Student: The target is a phage protein with this sequence: MKRNRLSEVEKAVLATLKKGCANATTGGEIATITGYAPRLISSAISNLVIRHGVPIIGARVGIRNGYYIAETREELLEGLVSLKNQVKNEQKRLDVLMSIEDVTAYEKTLERG

The starting minibinder is: SEEEEQSKEDLMEILEDYAGEYDNTLAPVMTKEETKAEVEVYIKLFKKYGITLEEAKKRAEKKGLDKSKFVKAFLAEFEAQQ

A model of the two together, with the target as the first chain:
Amino acid sequence: MKRNRLSEVEKAVLATLKKGCANATTGGEIATITGYAPRLISSAISNLVIRHGVPIIGARVGIRNGYYIAETREELLEGLVSLKNQVKNEQKRLDVLMSIEDVTAYEKTLERG
Amino acid sequence: SEEEEQSKEDLMEILEDYAGEYDNTLAPVMTKEETKAEVEVYIKLFKKYGITLEEAKKRAEKKGLDKSKFVKAFLAEFEAQQ
Repeated sequence: MKRNRLSEVEKAVLATLKKGCANATTGGEIATITGYAPRLISSAISNLVIRHGVPIIGARVGIRNGYYIAETREELLEGLVSLKNQVKNEQKRLDVLMSIEDVTAYEKTLERG
Repeated sequence: SEEEEQSKEDLMEILEDYAGEYDNTLAPVMTKEETKAEVEVYIKLFKKYGITLEEAKKRAEKKGLDKSKFVKAFLAEFEAQQ
């Protein structure tokens, strides 16, 4: 594993995350604590996972999204189940969009009652 | 429900991916204790997702996993715990 520089945003975001599924930190909390925009926070989380191997898992906290660091293999694998579902749903959406030949075709089949 | 079925299938795919790595690469370098520990994590998750031993067997056969070294060990231990 490559253990090198974290950006200032990555350091700040990582510092807000806790271990365990019961200890998720919401995106709003991260933004409040760090002062960074949501897009920068999302990018930092992606880089922490992809470039640095931090096992950050996305979770729902009530009606909001949150993040925690997986503390056990069980937590990690559960996070993978959720992530695979998300990837599959996005793939389905992409497949439908790629099949569209006439961008107006839906107008003839949808009626609001 | 459709969401529950999607989650079960996702768990099966994770098992399938791990079983491939185990069978092809990890088996000669993992101890029996390490292998059993991994098997136990999958059993716990299968139980949590409501996948019975019978259902696990059917799903494994459908994916062609019934011959996998890891899946055989997993199903044998799952059965022993019934």

Tutor: All the structures and shifts in binding discussed here come from prediction, not measurement.

Student: What does the first step, E9D/I14V, do?

Tutor: It is predicted to bind more tightly and becomes the template, the best design so far. Both changes shorten side chains on the binder's first helix. V14 rests against the target's L80, V81 and K84, as isoleucine did, while position 9 still only grazes target K88. These similar contacts don't explain the gain or show which change is responsible.

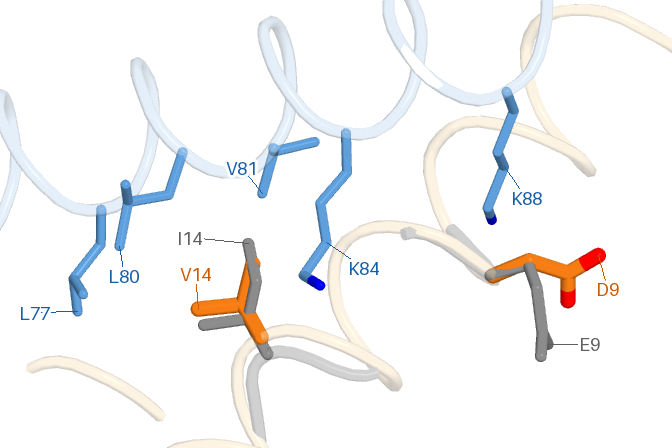
I14V/E9D near target L80, V81, K84 and K88, with old side chains gray, new ones orange and target residues blue. Here and below, any dashes link polar atoms that lie close in one sampled model; the text follows the consensus of the predictions, so the two can differ.

Student: What about K44E?

Tutor: It scores below the template, so we leave it behind. On the binder's second helix, K44 forms a salt bridge with target E74. Glutamate makes no lasting contact, probably because the two negative charges repel.

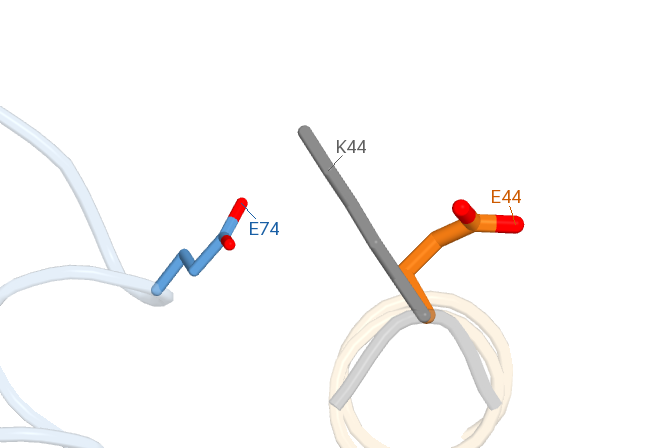
K44E beside target E74.

Student: And D17S?

Tutor: That is predicted to impair binding greatly. The binder's D17 pairs with target K84, which the short, neutral serine hardly reaches. Binder V14 also loses contact with K84, so the salt bridge may help hold that lysine in place.

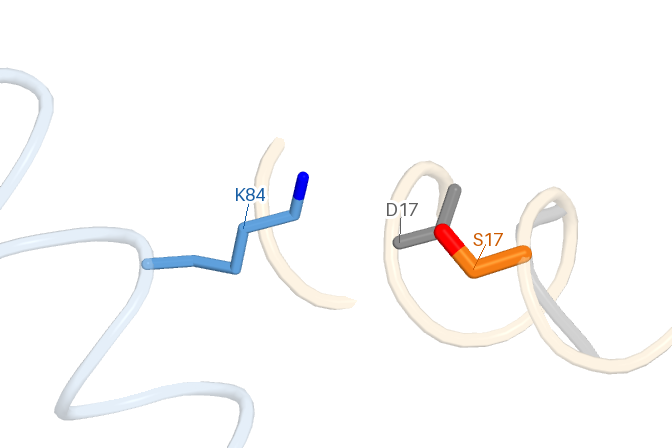
D17S beside target K84.

Student: How does D10A fare?

Tutor: It ranks better and joins the template. Aspartate lay against target V81, K84 and N85 and formed a salt bridge with K88, whereas alanine only brushes them. However, binder E2 and Q6 now bond with target K92, and Q6 leans on K88. A smaller residue may let the helix settle more favorably, outweighing the lost bridge.

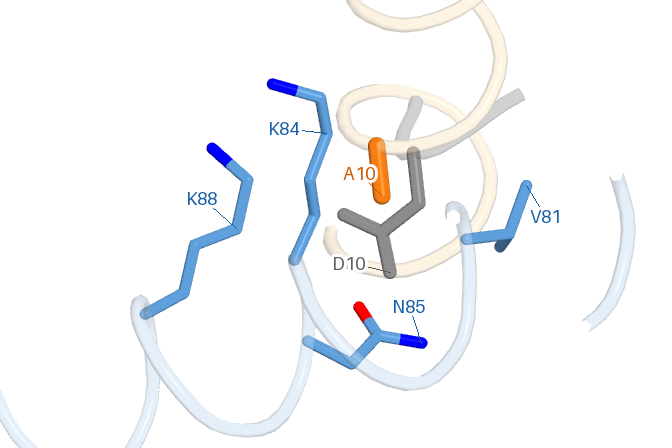
D10A among target V81, K84, N85 and K88.

Student: What happens with V41I?

Tutor: It scores about level with the template, so valine stays. Isoleucine keeps the contact with target E74 and reaches R73, which binder Y18 now also meets. The extra contact brings no clear benefit.

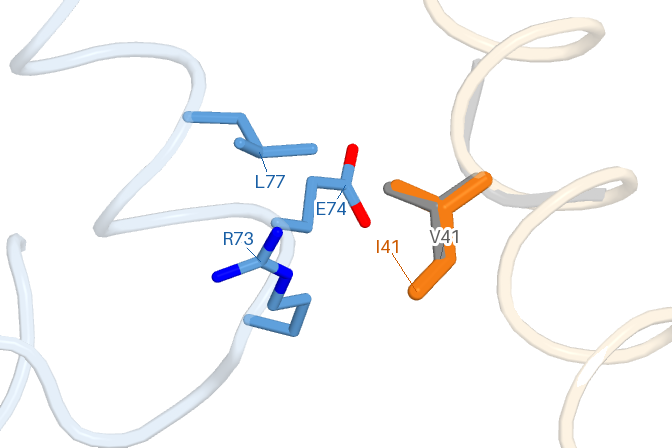
V41I near target R73, E74 and L77.

Student: And Y18F/K36E?

Tutor: Predicted binding is essentially unchanged, and the template stands. Either ring at binder position 18 only skims target R73, and neither residue at 36 keeps any hold on the target, which may be why even a charge reversal passes unnoticed.

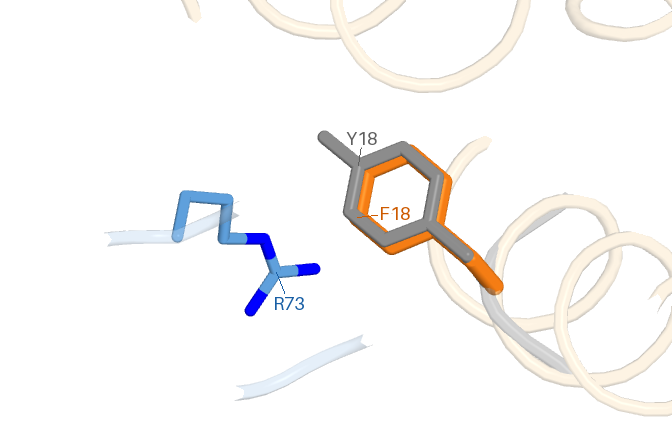
Y18F beside target R73.

Student: What does A10I/L11Q do?

Tutor: It ranks far worse, and the binder can't be placed reliably on the target. In the template, A10 sits close to target V81, K84, N85 and K88, and L11 lies against V81. Isoleucine may crowd its neighbors, or polar glutamine may spoil a hydrophobic contact; this step can't separate the two.

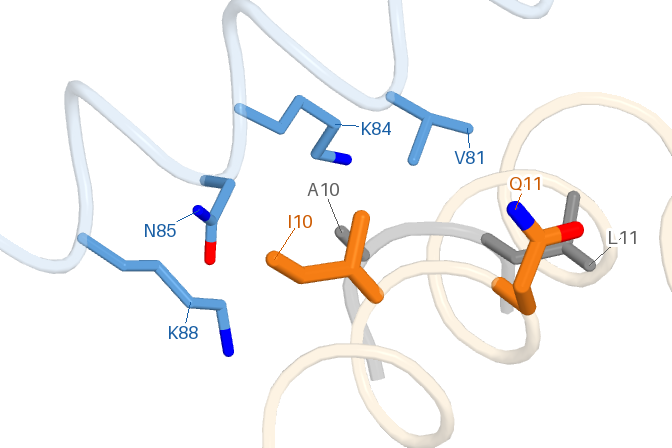
A10I/L11Q with target V81, K84, N85 and K88.

Student: How about E2D/E13W?

Tutor: This pair is predicted to bind more weakly. Both changes are in the first helix. The shorter D2 loses the salt bridge to target K92. W13 lies against target K84 and V87 but gives up glutamate's bridges to K84 and K88. The new hydrophobic contact apparently can't repay the combined loss.

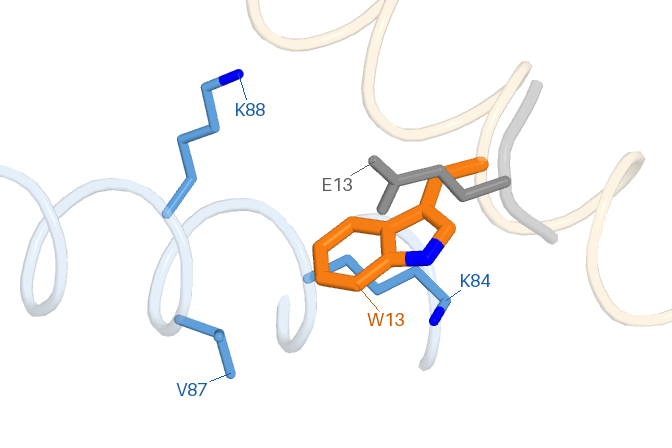
E13W near target K84, V87 and K88.

Student: And S7A?

Tutor: It scores below the template. The binder's S7 hydrogen-bonds to target N85, and alanine lacks the hydroxyl to do so. Binder Q6 and A10 gain contact with N85, but that seems a poor substitute.

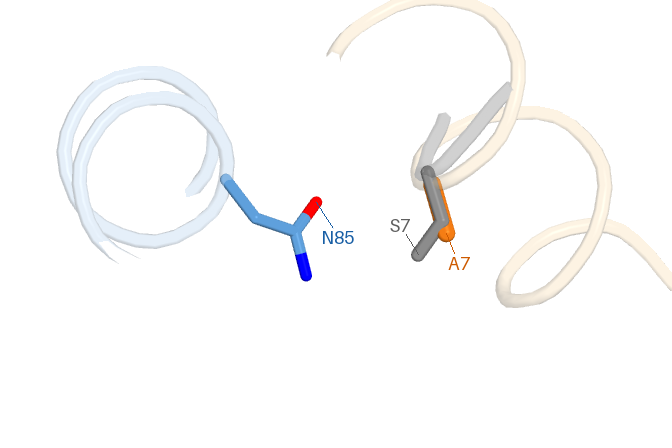
S7A beside target N85.

Student: What about Q6D?

Tutor: It is predicted to impair binding. Binder Q6 hydrogen-bonds to target N85, N89 and K92 and rests on K88. Aspartate keeps only a faint touch on N85. Despite the nearby lysines, glutamine's reach and its ability to both donate and accept hydrogen bonds seem more useful than a negative charge.

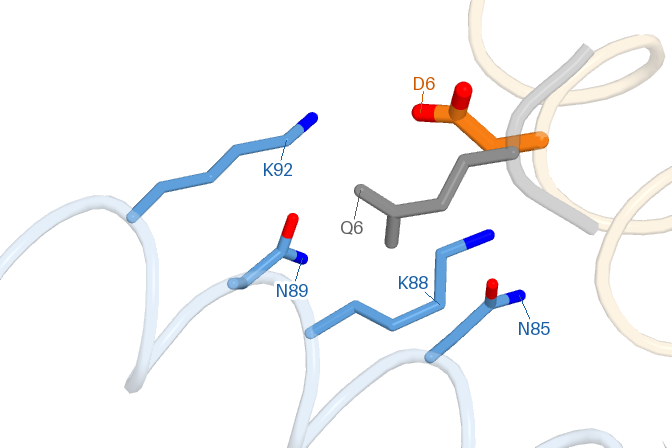
Q6D near target N85, K88, N89 and K92.

Student: How does Y18L/K44I do?

Tutor: It ranks worse. Binder position 18 remains at the fringe of target R73, though binder E38 lies less snugly against that arginine. I44 can't form the salt bridge to target E74 and scarcely meets it. That loss is the likelier cause, given K44E.

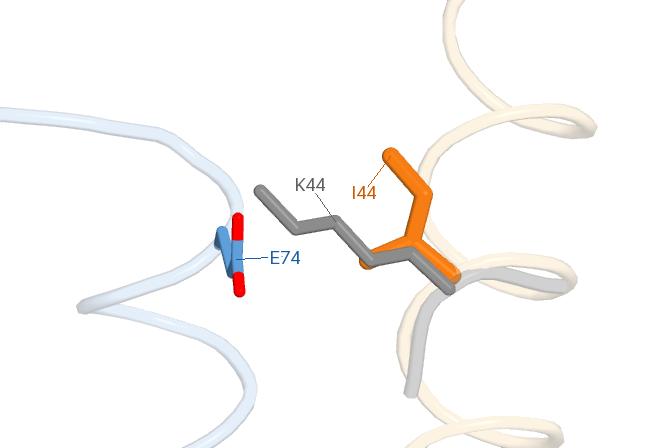
K44I beside target E74.

Student: And V14I/L45K?

Tutor: It scores far below the template, with no dependable binding arrangement. V14I restores the starting residue, which fitted against target L80, V81 and K84, so I suspect L45K more. The binder's L45 lies against target L77 and E78. Lysine might complement the glutamate, but it would put a charge beside a hydrophobic leucine.

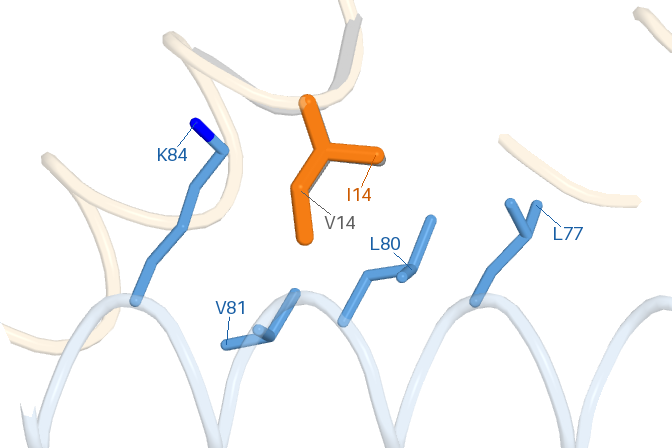
V14I, overlaid on the template's pose, near target L77, L80, V81 and K84.

Student: What comes of L11R/E38Y?

Tutor: It ranks far worse, and again the binder's position is uncertain. Arginine puts a long, charged side chain where binder L11 met target V81. Tyrosine removes the charge that paired binder E38 with target R73. Either could contribute.

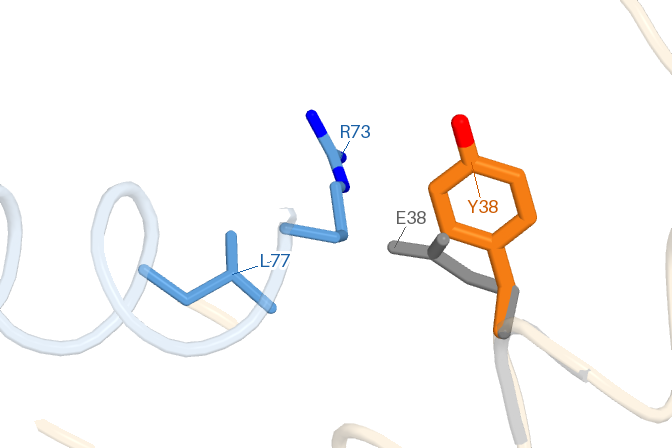
E38Y, overlaid on the template's pose, near target R73 and L77.

Student: What does S7N do?

Tutor: It ranks about the same, so serine stays. Asparagine preserves the hydrogen bond to target N85, although binder E2 loses its bridge to target K92 and Q6 loses some contacts. Together with S7A, this suggests that position 7 needs a hydrogen-bonding group.

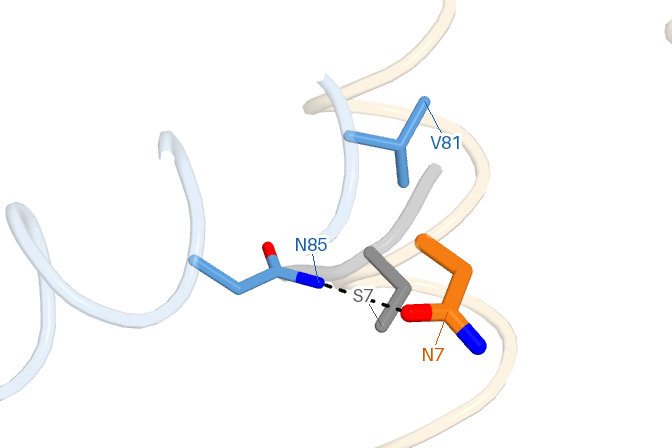
S7N near target V81 and N85.

Student: And E38Y alone?

Tutor: It is predicted to bind more weakly. Tyrosine lies against target R73 and hydrogen-bonds to it, but that apparently falls short of glutamate's salt bridge. The drop is smaller than with L11R/E38Y, suggesting that L11R added harm of its own.

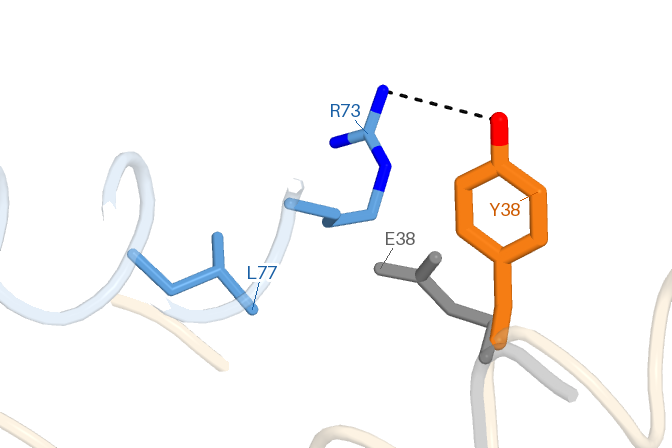
E38Y near target R73 and L77.

Student: How about A10S/Y18F?

Tutor: The pair is predicted to improve binding and becomes the template. Where alanine made only glancing contact, S10 sits against target V81 and hydrogen-bonds to N85 and K88. Binder Q6 trades its hydrogen bond to N85 for simple contact, and F18 still skims target R73. The small, polar serine is the likelier source of the gain, since Y18F made no evident difference alongside K36E, but it isn't tested alone.

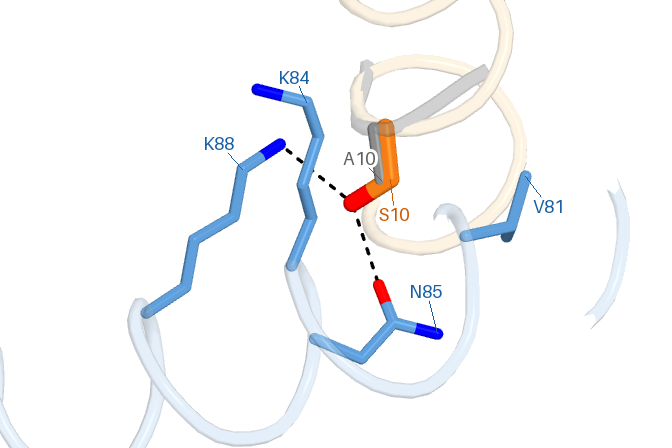
A10S among target V81, K84, N85 and K88.

Student: What happens with E2Q/L45K?

Tutor: It scores far below the new template and yields no trustworthy placement. Neutral glutamine can't keep binder E2's salt bridge with target K92, and lysine again replaces the leucine facing target L77. Both L45K designs fare this way, which points to the lysine without isolating it.

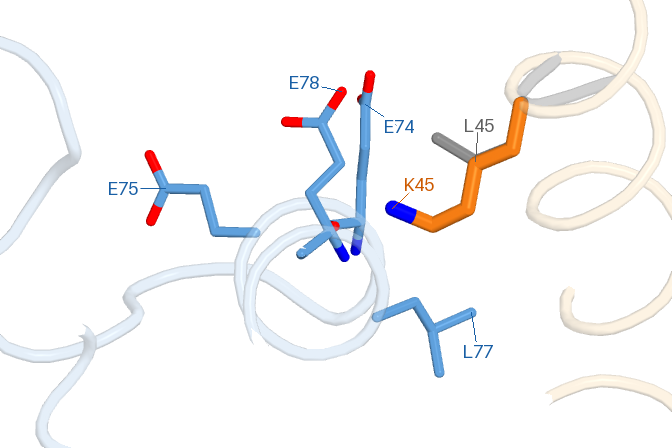
L45K, overlaid on the template's pose, near target E74, E75, L77 and E78.

Student: And E13K/L45F?

Tutor: That is predicted to bind much more weakly. K13 loses the salt bridges to target K84 and K88 and brings its own positive charge close to K88. Binder D9 now pairs with K88, but S10 loses its hold on that lysine and on V81. F45 keeps leucine's contacts and adds target E74. The charge reversal is a plausible cause, though the bulky ring may share the blame.

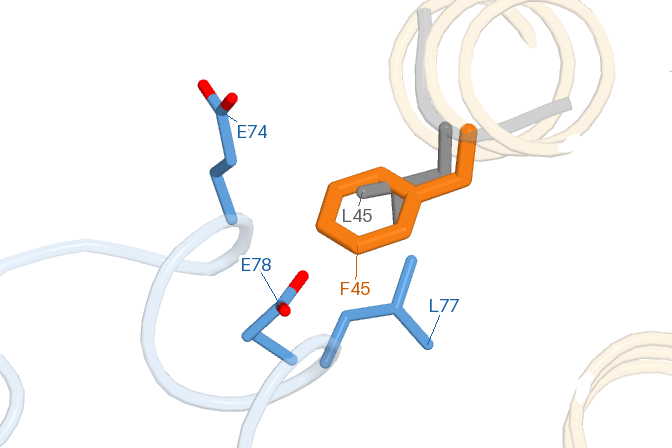
L45F near target E74, L77 and E78.

Student: What about E13I/L45M?

Tutor: It ranks far worse. I13 touches target K84 but forms no salt bridges, while M45 still meets target L77 and E78. Binder V14 and E38 lose close contact with target K84 and R73, respectively. New contacts, including binder D9 with target K88 and binder Y49 with target E78, don't compensate. Removing E13's charge may be costly even without repulsion, but methionine's share is unknown.

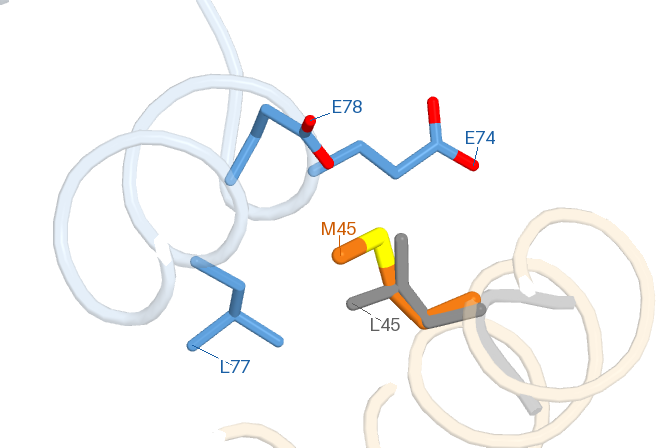
L45M near target E74, L77 and E78.

Student: Which design comes out best?

Tutor: The one carrying E9D/D10S/I14V/Y18F relative to the start. It ranks far better than the starting design, and its interface is predicted with confidence: SEEEEQSKDSLMEVLEDFAGEYDNTLAPVMTKEETKAEVEVYIKLFKKYGITLEEAKKRAEKKGLDKSKFVKAFLAEFEAQQ

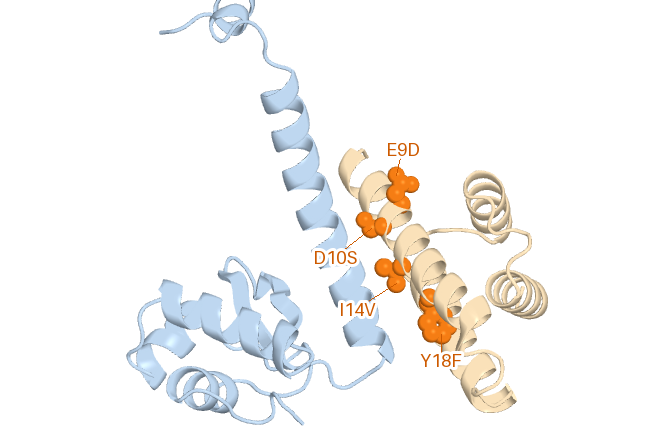
The final complex, with the target pale blue, the binder pale orange and side chains that differ from the start as orange spheres.

Student: So what does this target want from a binder?

Tutor: The predictions favor a hydrophobic center bordered by matching charges. Binder L11, V14, Y42, L45 and Y49 cover the target's L77, L80 and V81. Around them, acidic E13 and D17 face the target's K84, with E13 also reaching K88. Binder E2 pairs with target K92 and E38 with target R73, while the binder's K44 and K48 meet target E74 and E78. Near target N85, the predictions favor a long, polar glutamine at binder position 6, serine or asparagine at 7, and a small residue at 10, with serine in the best design.

They argue against removing the charges at binder positions 17, 38 and 44, or the hydrogen-bonding group at 7. Less certainly, because those changes come in pairs, they discourage replacing E13, adding bulk at 10, or putting polar or charged side chains at 11 and 45.